A binder for this site on Toxin Y4kP, from Hyphomicrobiales, had to complement a chemically mixed surface. Two helices and an adjoining strand presented nonpolar side chains among charged ones, so covering the former risked stripping water from the latter without offering them a partner.

Target sequence: MSDRRIRWTLRALRRLDEIGAHIEQDNPAAAARVISRIVSAADMLVEQPAIGRVGRIKGTREAVLSDISYIIAYRVGRDIEILTIIHTSRRWPSAL

Starting nanobody (VHH) sequence: QVQLVESGGGLVQTGDSLRLSCAASGRIFSYMTKGWFRQAPGKERELVAAITRNGASTYYADFAKGRFTISRDNAKNMLYLRMSSLKPEDTAVYYCAAGLGAGMVIYEDNYNYWGQGTQVTVSS

Computed backbone of the complex, before any changes:
Amino acid sequence: MSDRRIRWTLRALRRLDEIGAHIEQDNPAAAARVISRIVSAADMLVEQPAIGRVGRIKGTREAVLSDISYIIAYRVGRDIEILTIIHTSRRWPSAL
Amino acid sequence: QVQLVESGGGLVQTGDSLRLSCAASGRIFSYMTKGWFRQAPGKERELVAAITRNGASTYYADFAKGRFTISRDNAKNMLYLRMSSLKPEDTAVYYCAAGLGAGMVIYEDNYNYWGQGTQVTVSS
């Protein structure tokens, strides 16, 4: 129904790669699960763009994945723009 | 950062076989949808074959069914296309592509990374 697409920024893709590489060092199966969980959550934002909370950075929203301790920072426009992925124990970036 | 580099193209004769390779960097490549596209002169780029993100499904364009085989090697971060029974109509630049898009695999918008392409020329 919706023509809205998911667009991954370079920062978000780099973060996803870093997360996968970090976890894979000790547990390749866990890396696969975490990457899949993040990508699936991002995909759902097409149908439910407002499911995340209003983000700390103006104009952004945050989808909290408490089961794996990550947050998807995203923007809603004509497309869903995935801005970055943040571990909940990390300091929040000053800009996206 | 994922980077994709194709190799294995060249000039072959009708009926020959050829194997294309795509070397990828970046850890997330193994988790992406991966595909081979081709573009013949004067035509739009089109999907040849794809492997979905979880590796559970493969897709082949009608012209490729029975002649081409897509495969991957996650340990080596490689994607392959084995082409057999080649025809002059298969002459094109072949591109490796990978991405996290959520749409149908035939749509280029699902692929975030693209290689430079490798030329396959099939003579009569």

All structures and binding outcomes below were computational estimates, and none was measured. Residues were numbered sequentially along each chain, not by an antibody scheme, and all mutations were in the binder.

In the starting model, the binder's CDR1 loop lay along the helices, with R27 paired to target E24, I28 against target L16 and D17, and Y31 against target A32 and I35. R53 in CDR2 formed a salt bridge with target D43. In CDR3, L100 touched target W8, L13 and V39, N112 and Y113 rested on target L13, and D109 paired with target R5. Each candidate was made from the best design so far and compared with it.

When L100->F and N112->Y were applied to CDR3, predicted binding went down. The phenylalanine kept the leucine's contacts and reached target L16, while the tyrosine added packing on target W8 and a hydrogen bond to the backbone of target I6. These extra contacts did not explain the decline, and the starting design was retained.

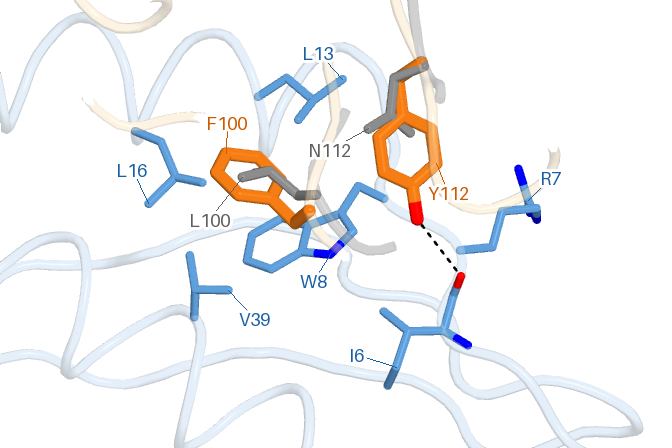
L100->F and N112->Y near target I6, W8, L13, L16 and V39, with old side chains in gray, new ones in orange and target residues in blue. Dashes in these pictures mark polar contacts in a single prediction; the text counts only contacts that most of the models share.

In the computational screen, L100->Y with N112->T was predicted to weaken binding greatly. The original residues had both touched target L13, but the candidate could not be placed reliably on the target. A bulky, hydroxyl-bearing ring may have suited the nonpolar patch poorly, although the threonine could also have contributed.

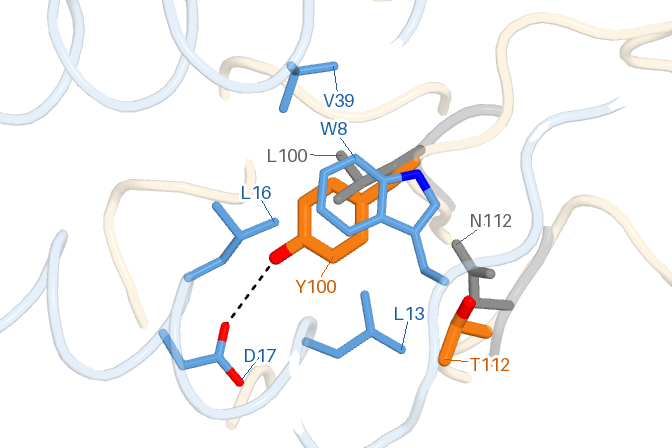
L100->Y and N112->T with target W8, L13, L16, D17 and V39.

L100->F with Y113->F gave a much worse predicted binder. F100 again added target L16 to its neighbors, and F113 lay against target L13 as the tyrosine had. The contacts offered no clear cause, though the two declines involving F100 raised the possibility that a ring fitted less comfortably there than leucine.

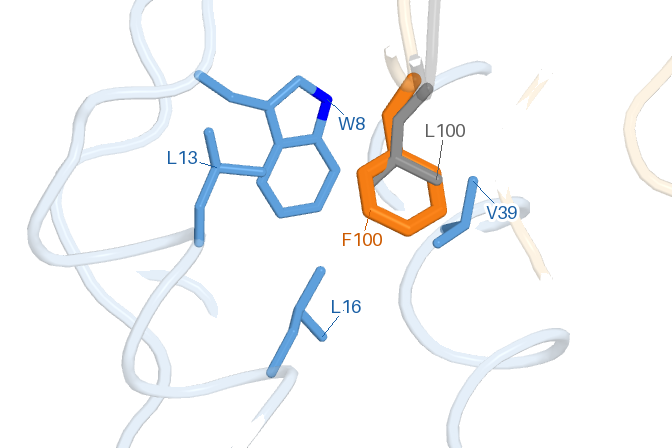
L100->F with target W8, L13, L16 and V39.

The modelled grip of the Y31->F, A56->G variant was tighter than before. In CDR1, F31 covered target A32 and I35 just as the tyrosine had, and binder I28 gained contact with target L13. Position 56 in CDR2 made no lasting contact in either form. Removing a hydroxyl beside nonpolar residues may have helped, but the two mutations were not tested separately. Both were carried forward.

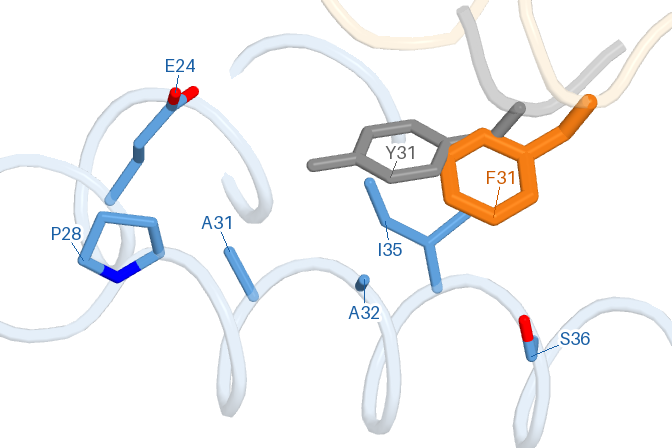
Y31->F with target E24, A32, I35 and S36.

With L100->V alone, predicted binding fell sharply. Leucine had touched target W8 and L13 in the preceding model, whereas valine reached only W8. Binder I28 also lost target L13, although binder R53 gained target V39. The shorter, beta-branched side chain probably could not span the patch, and leucine was kept.

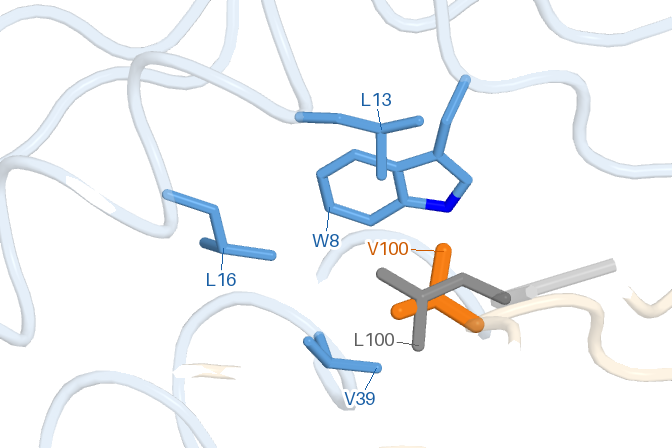
L100->V with target W8, L13, L16 and V39.

A102->T, in CDR3, was predicted to strengthen binding. Alanine had only grazed target I6, while threonine packed against it and hydrogen-bonded to its backbone. A small hydroxyl-bearing side chain plausibly suited this strand because it could satisfy an exposed backbone group at short range. This candidate became the best design so far.

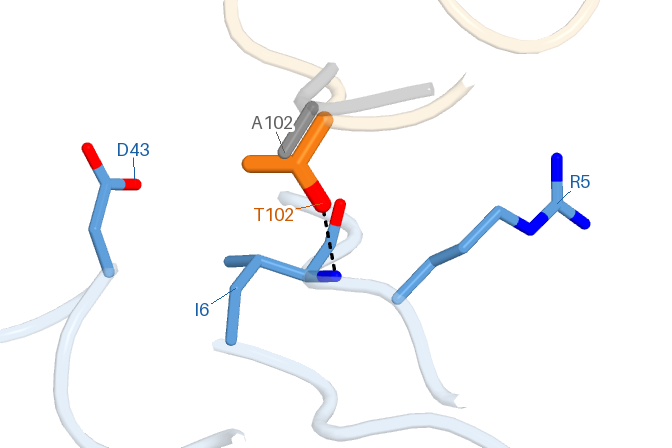
A102->T with target R5, I6 and D43.

L100->E with Y113->E produced a far worse binder in the calculations. L100 had covered target W8, L13 and V39, and Y113 had covered target L10 and L13. With both replaced, no dependable binding geometry emerged. Two carboxylates facing this nonpolar surface would presumably have been costly to desolvate.

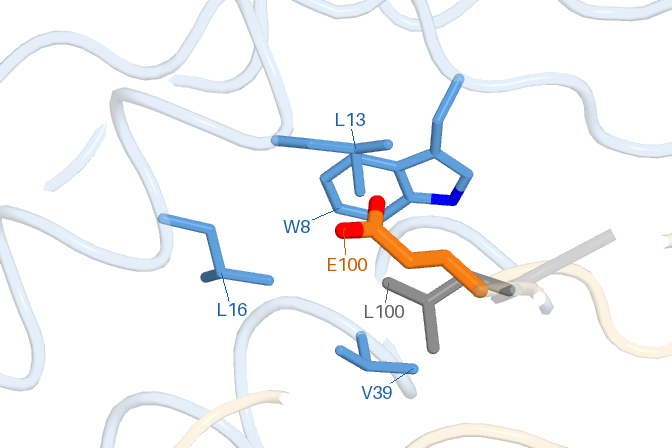
L100->E with target W8, L13, L16 and V39, the variant being superimposed on the earlier design's pose.

The predicted hold of the R53->W, Y113->T variant was much looser than before. Tryptophan traded the salt bridge with target D43 for packing on target S36, and threonine made no lasting contact where tyrosine had met target L10 and L13. Either loss could have been responsible, and a new contact between binder T102 and target D43 did not compensate.

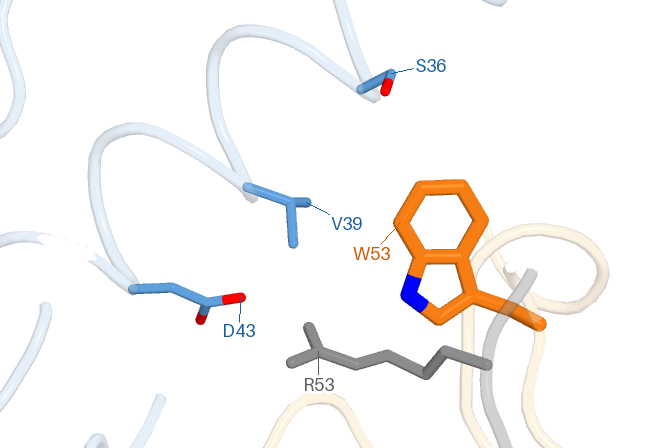
R53->W with target S36, V39 and D43.

When F31->W and Y113->S were introduced, computed binding dropped steeply. Tryptophan kept target A32 and I35 and added S36, but serine gave up target L10 and L13. Binder I28 also lost target I35, and binder Q1 lost a backbone hydrogen bond to target D17. The larger ring may have disturbed CDR1, or the small serine may have left the target leucines uncovered.

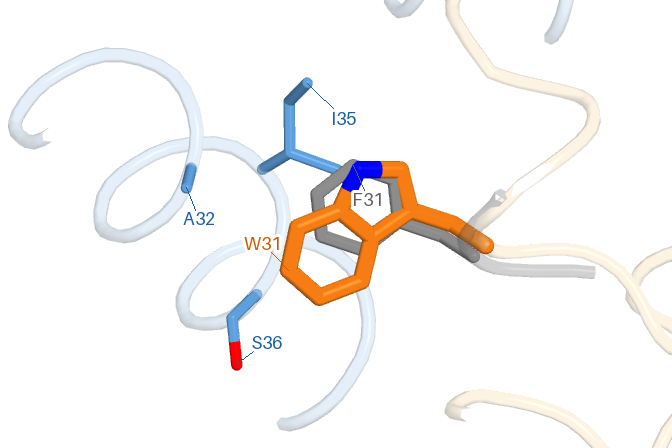
F31->W with target A32, I35 and S36.

The screen predicted weaker binding for L100->S with G101->D in CDR3. Glycine had scarcely met target I6, whereas aspartate formed a salt bridge with target R7 and a hydrogen bond to the backbone of target W8. Binder N110 also bonded to target R5. Serine, however, lost target L13 and V39, binder N112 lost its bond to the target W8 backbone, and binder Y113 left target L10. The polar gains apparently did not repay these losses.

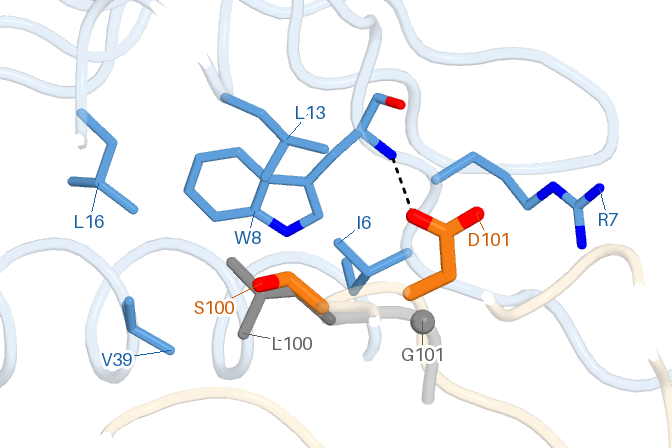
L100->S and G101->D with target I6, R7, W8, L13, L16 and V39.

I28->F yielded a much worse predicted binder. The ring kept target L16, D17 and I35, but the contact with target L13 and the residue's backbone hydrogen bond to D17 disappeared. Neighboring binder R27 exchanged its own backbone bond to target D17 for a salt bridge, and binder Y113 lost target L10. A rigid ring may have been too bulky for this position between the helices.

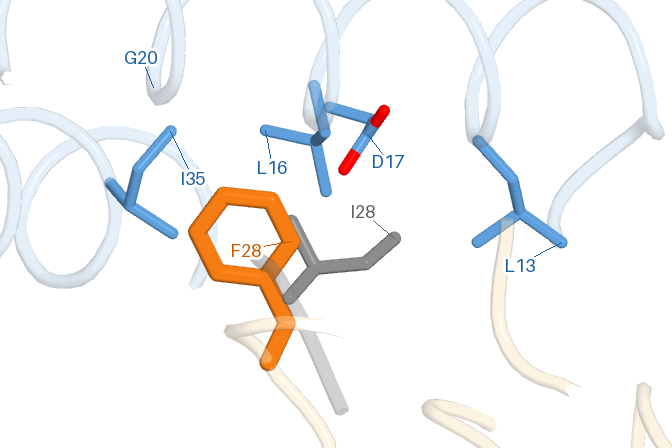
I28->F with target L13, L16, D17, G20 and I35.

The R53->D, T102->Y variant's computed grip was far looser than before. Aspartate lost the salt bridge with target D43 and brought a like charge to that region. Tyrosine packed on target I6, D43 and V46 but lacked threonine's hydrogen bond to the I6 backbone, and binder N112 lost its bond to target W8. Broader packing seemed a poor substitute for these polar interactions.

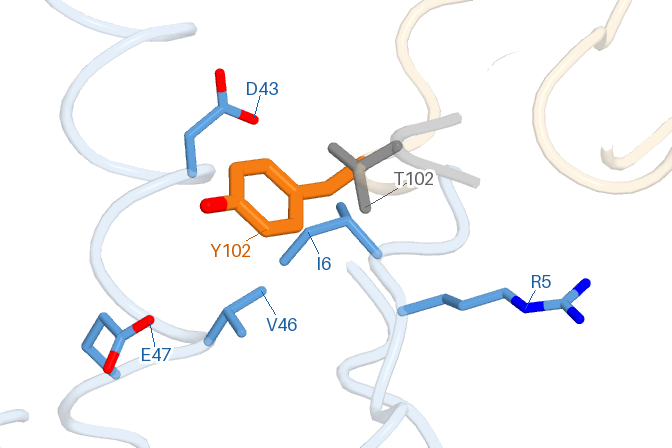
T102->Y with target R5, I6, D43, V46 and E47.

Once R27->H and I28->N were applied, predicted binding went down markedly. The original pair had gripped the helices, including a salt bridge to target E24 and packing on target L13, L16 and I35. In a shifted pose, histidine bonded to target R7 and D79, and asparagine to the backbone of target W8. Removing a charge and a nonpolar anchor together probably released CDR1 from its place.

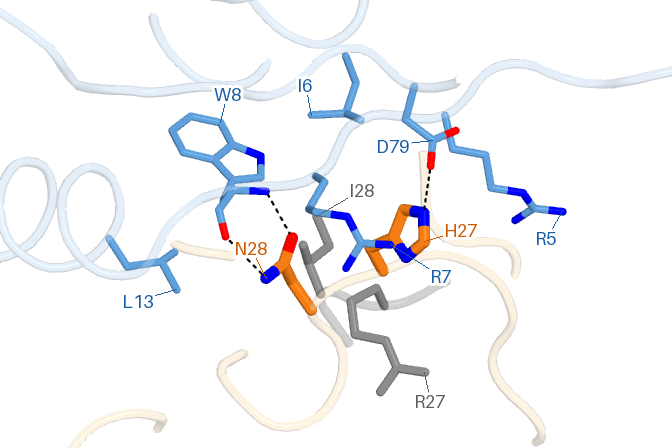
R27->H and I28->N with target R5, I6, R7, W8, L13 and D79, the old binder being superimposed on the new pose.

R27->N with N112->K was predicted to weaken binding. The nanobody adopted a different pose, in which N27 met target W8 instead of D17, G20 and E24. K112 only brushed target S40, whereas asparagine had bonded to the target W8 backbone and touched target L13. This second displacement suggested that the arginine helped to position the binder, though neither candidate isolated its effect.

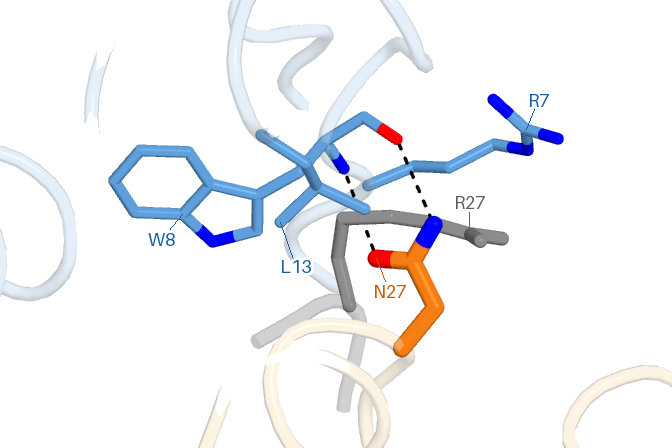
R27->N with target R7, W8 and L13, the old binder being superimposed on the new pose.

T102->V with N112->Y made a far worse binder by prediction. Valine, similar to threonine in shape but lacking its hydroxyl, had no lasting contact with the target. Tyrosine preserved the asparagine's interactions and added packing on target W8, yet binder I28 and L100 lost target L13, and binder D109 lost its salt bridge with target R5. The result was consistent with a role for the hydroxyl at 102, but the tyrosine could have shared the blame.

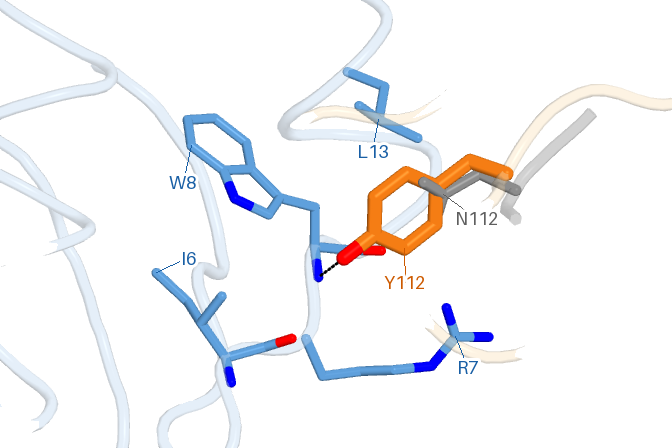
N112->Y with target I6, R7, W8 and L13.

The I28->L, T102->S variant was modelled to grip more tightly than before. Serine kept threonine's interactions with target I6 and added a backbone-to-backbone hydrogen bond, perhaps because its smaller size let the loop settle against the strand. Leucine retained target L16, D17 and I35, and binder R27 now engaged target D17 through its side chain. The contact with target L13 and the backbone bond to D17 were lost, as with F28, so those losses alone were unlikely to explain the phenylalanine result. Neither mutation could be credited separately, and both were carried forward.

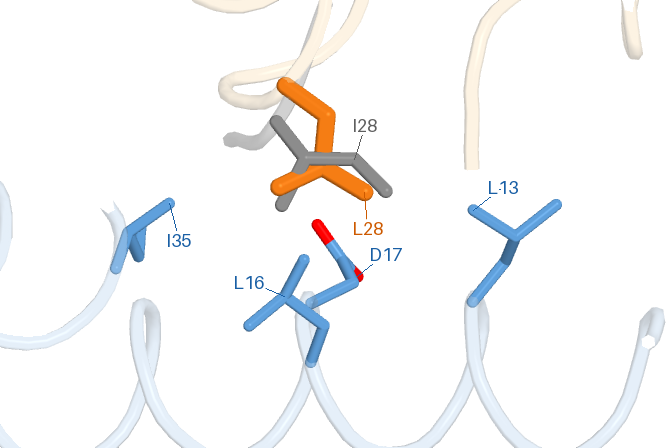
I28->L with target L13, L16, D17 and I35.

With R27->H and L100->I, expected binding declined greatly. Histidine formed hydrogen bonds with target D17 and E24 in place of arginine's two salt bridges. Isoleucine kept target W8 and L13 but missed V39. Both the loss of positive charge and the altered branching were plausible causes.

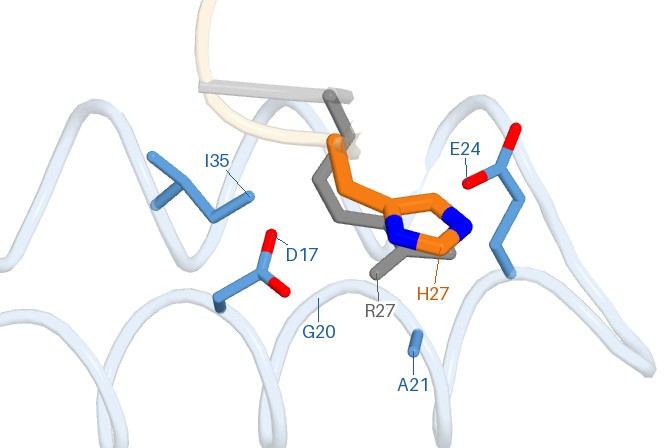
R27->H with target D17, G20, A21, E24 and I35.

The screen predicted that L100->D would weaken binding severely. Where leucine had bridged target W8, L13 and V39, aspartate left the nanobody without a credible pose. This single mutation supported the inference that the patch could not accommodate a short, charged side chain.

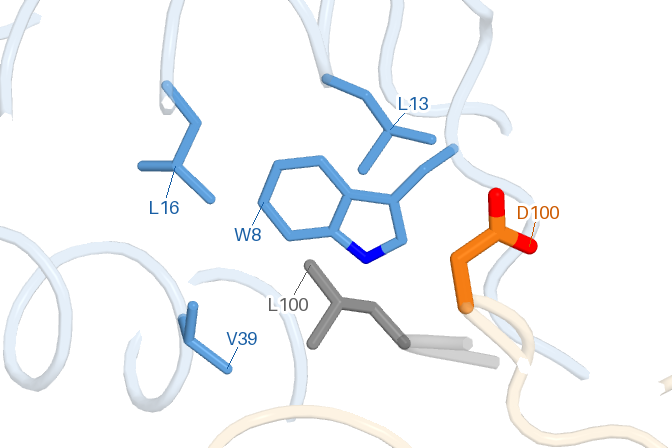
L100->D with target W8, L13, L16 and V39.

The best design overall carried I28->L, Y31->F, A56->G and A102->S relative to the start. It was predicted to bind far better than the starting nanobody, with a confidently modelled interface.

Final sequence: QVQLVESGGGLVQTGDSLRLSCAASGRLFSFMTKGWFRQAPGKERELVAAITRNGGSTYYADFAKGRFTISRDNAKNMLYLRMSSLKPEDTAVYYCAAGLGSGMVIYEDNYNYWGQGTQVTVSS

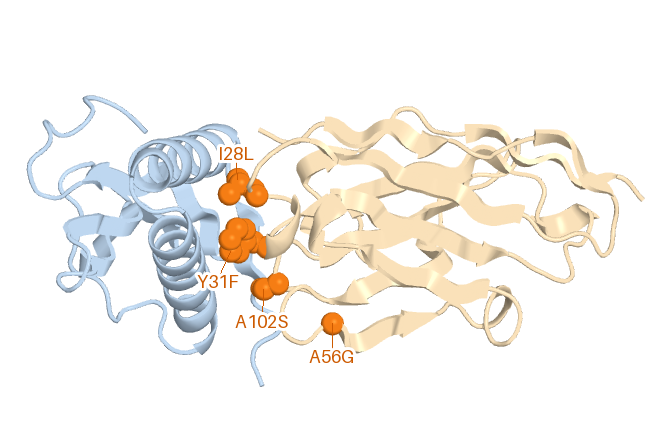
The whole final complex, with the target in pale blue, the binder in pale orange and side chains that differ from the start as orange spheres.

Taken together, the predictions favored a closely fitted nonpolar center. Leucine at binder position 100 spanned target W8, L13 and V39, and every candidate that replaced it fared worse. They also favored an aliphatic residue at 28 against target L16 and I35, phenylalanine at 31 against target A32 and I35, and tyrosine at 113 over target L13. Around this center, the preferred designs had serine or threonine at 102 to bond with the target I6 backbone, arginine at 27 for target D17 and E24, and arginine at 53 for target D43. They retained N112 beside target L13, and D109, which was never varied, opposite target R5. The evidence for positions 27, 31, 53, 112 and 113 came only from paired mutations and was correspondingly less certain. The predictions disfavored charge or shortening at 100, aromatic rings at 28 or 100, loss of the hydroxyl at 102 and removal of either arginine, even when the replacement made new contacts.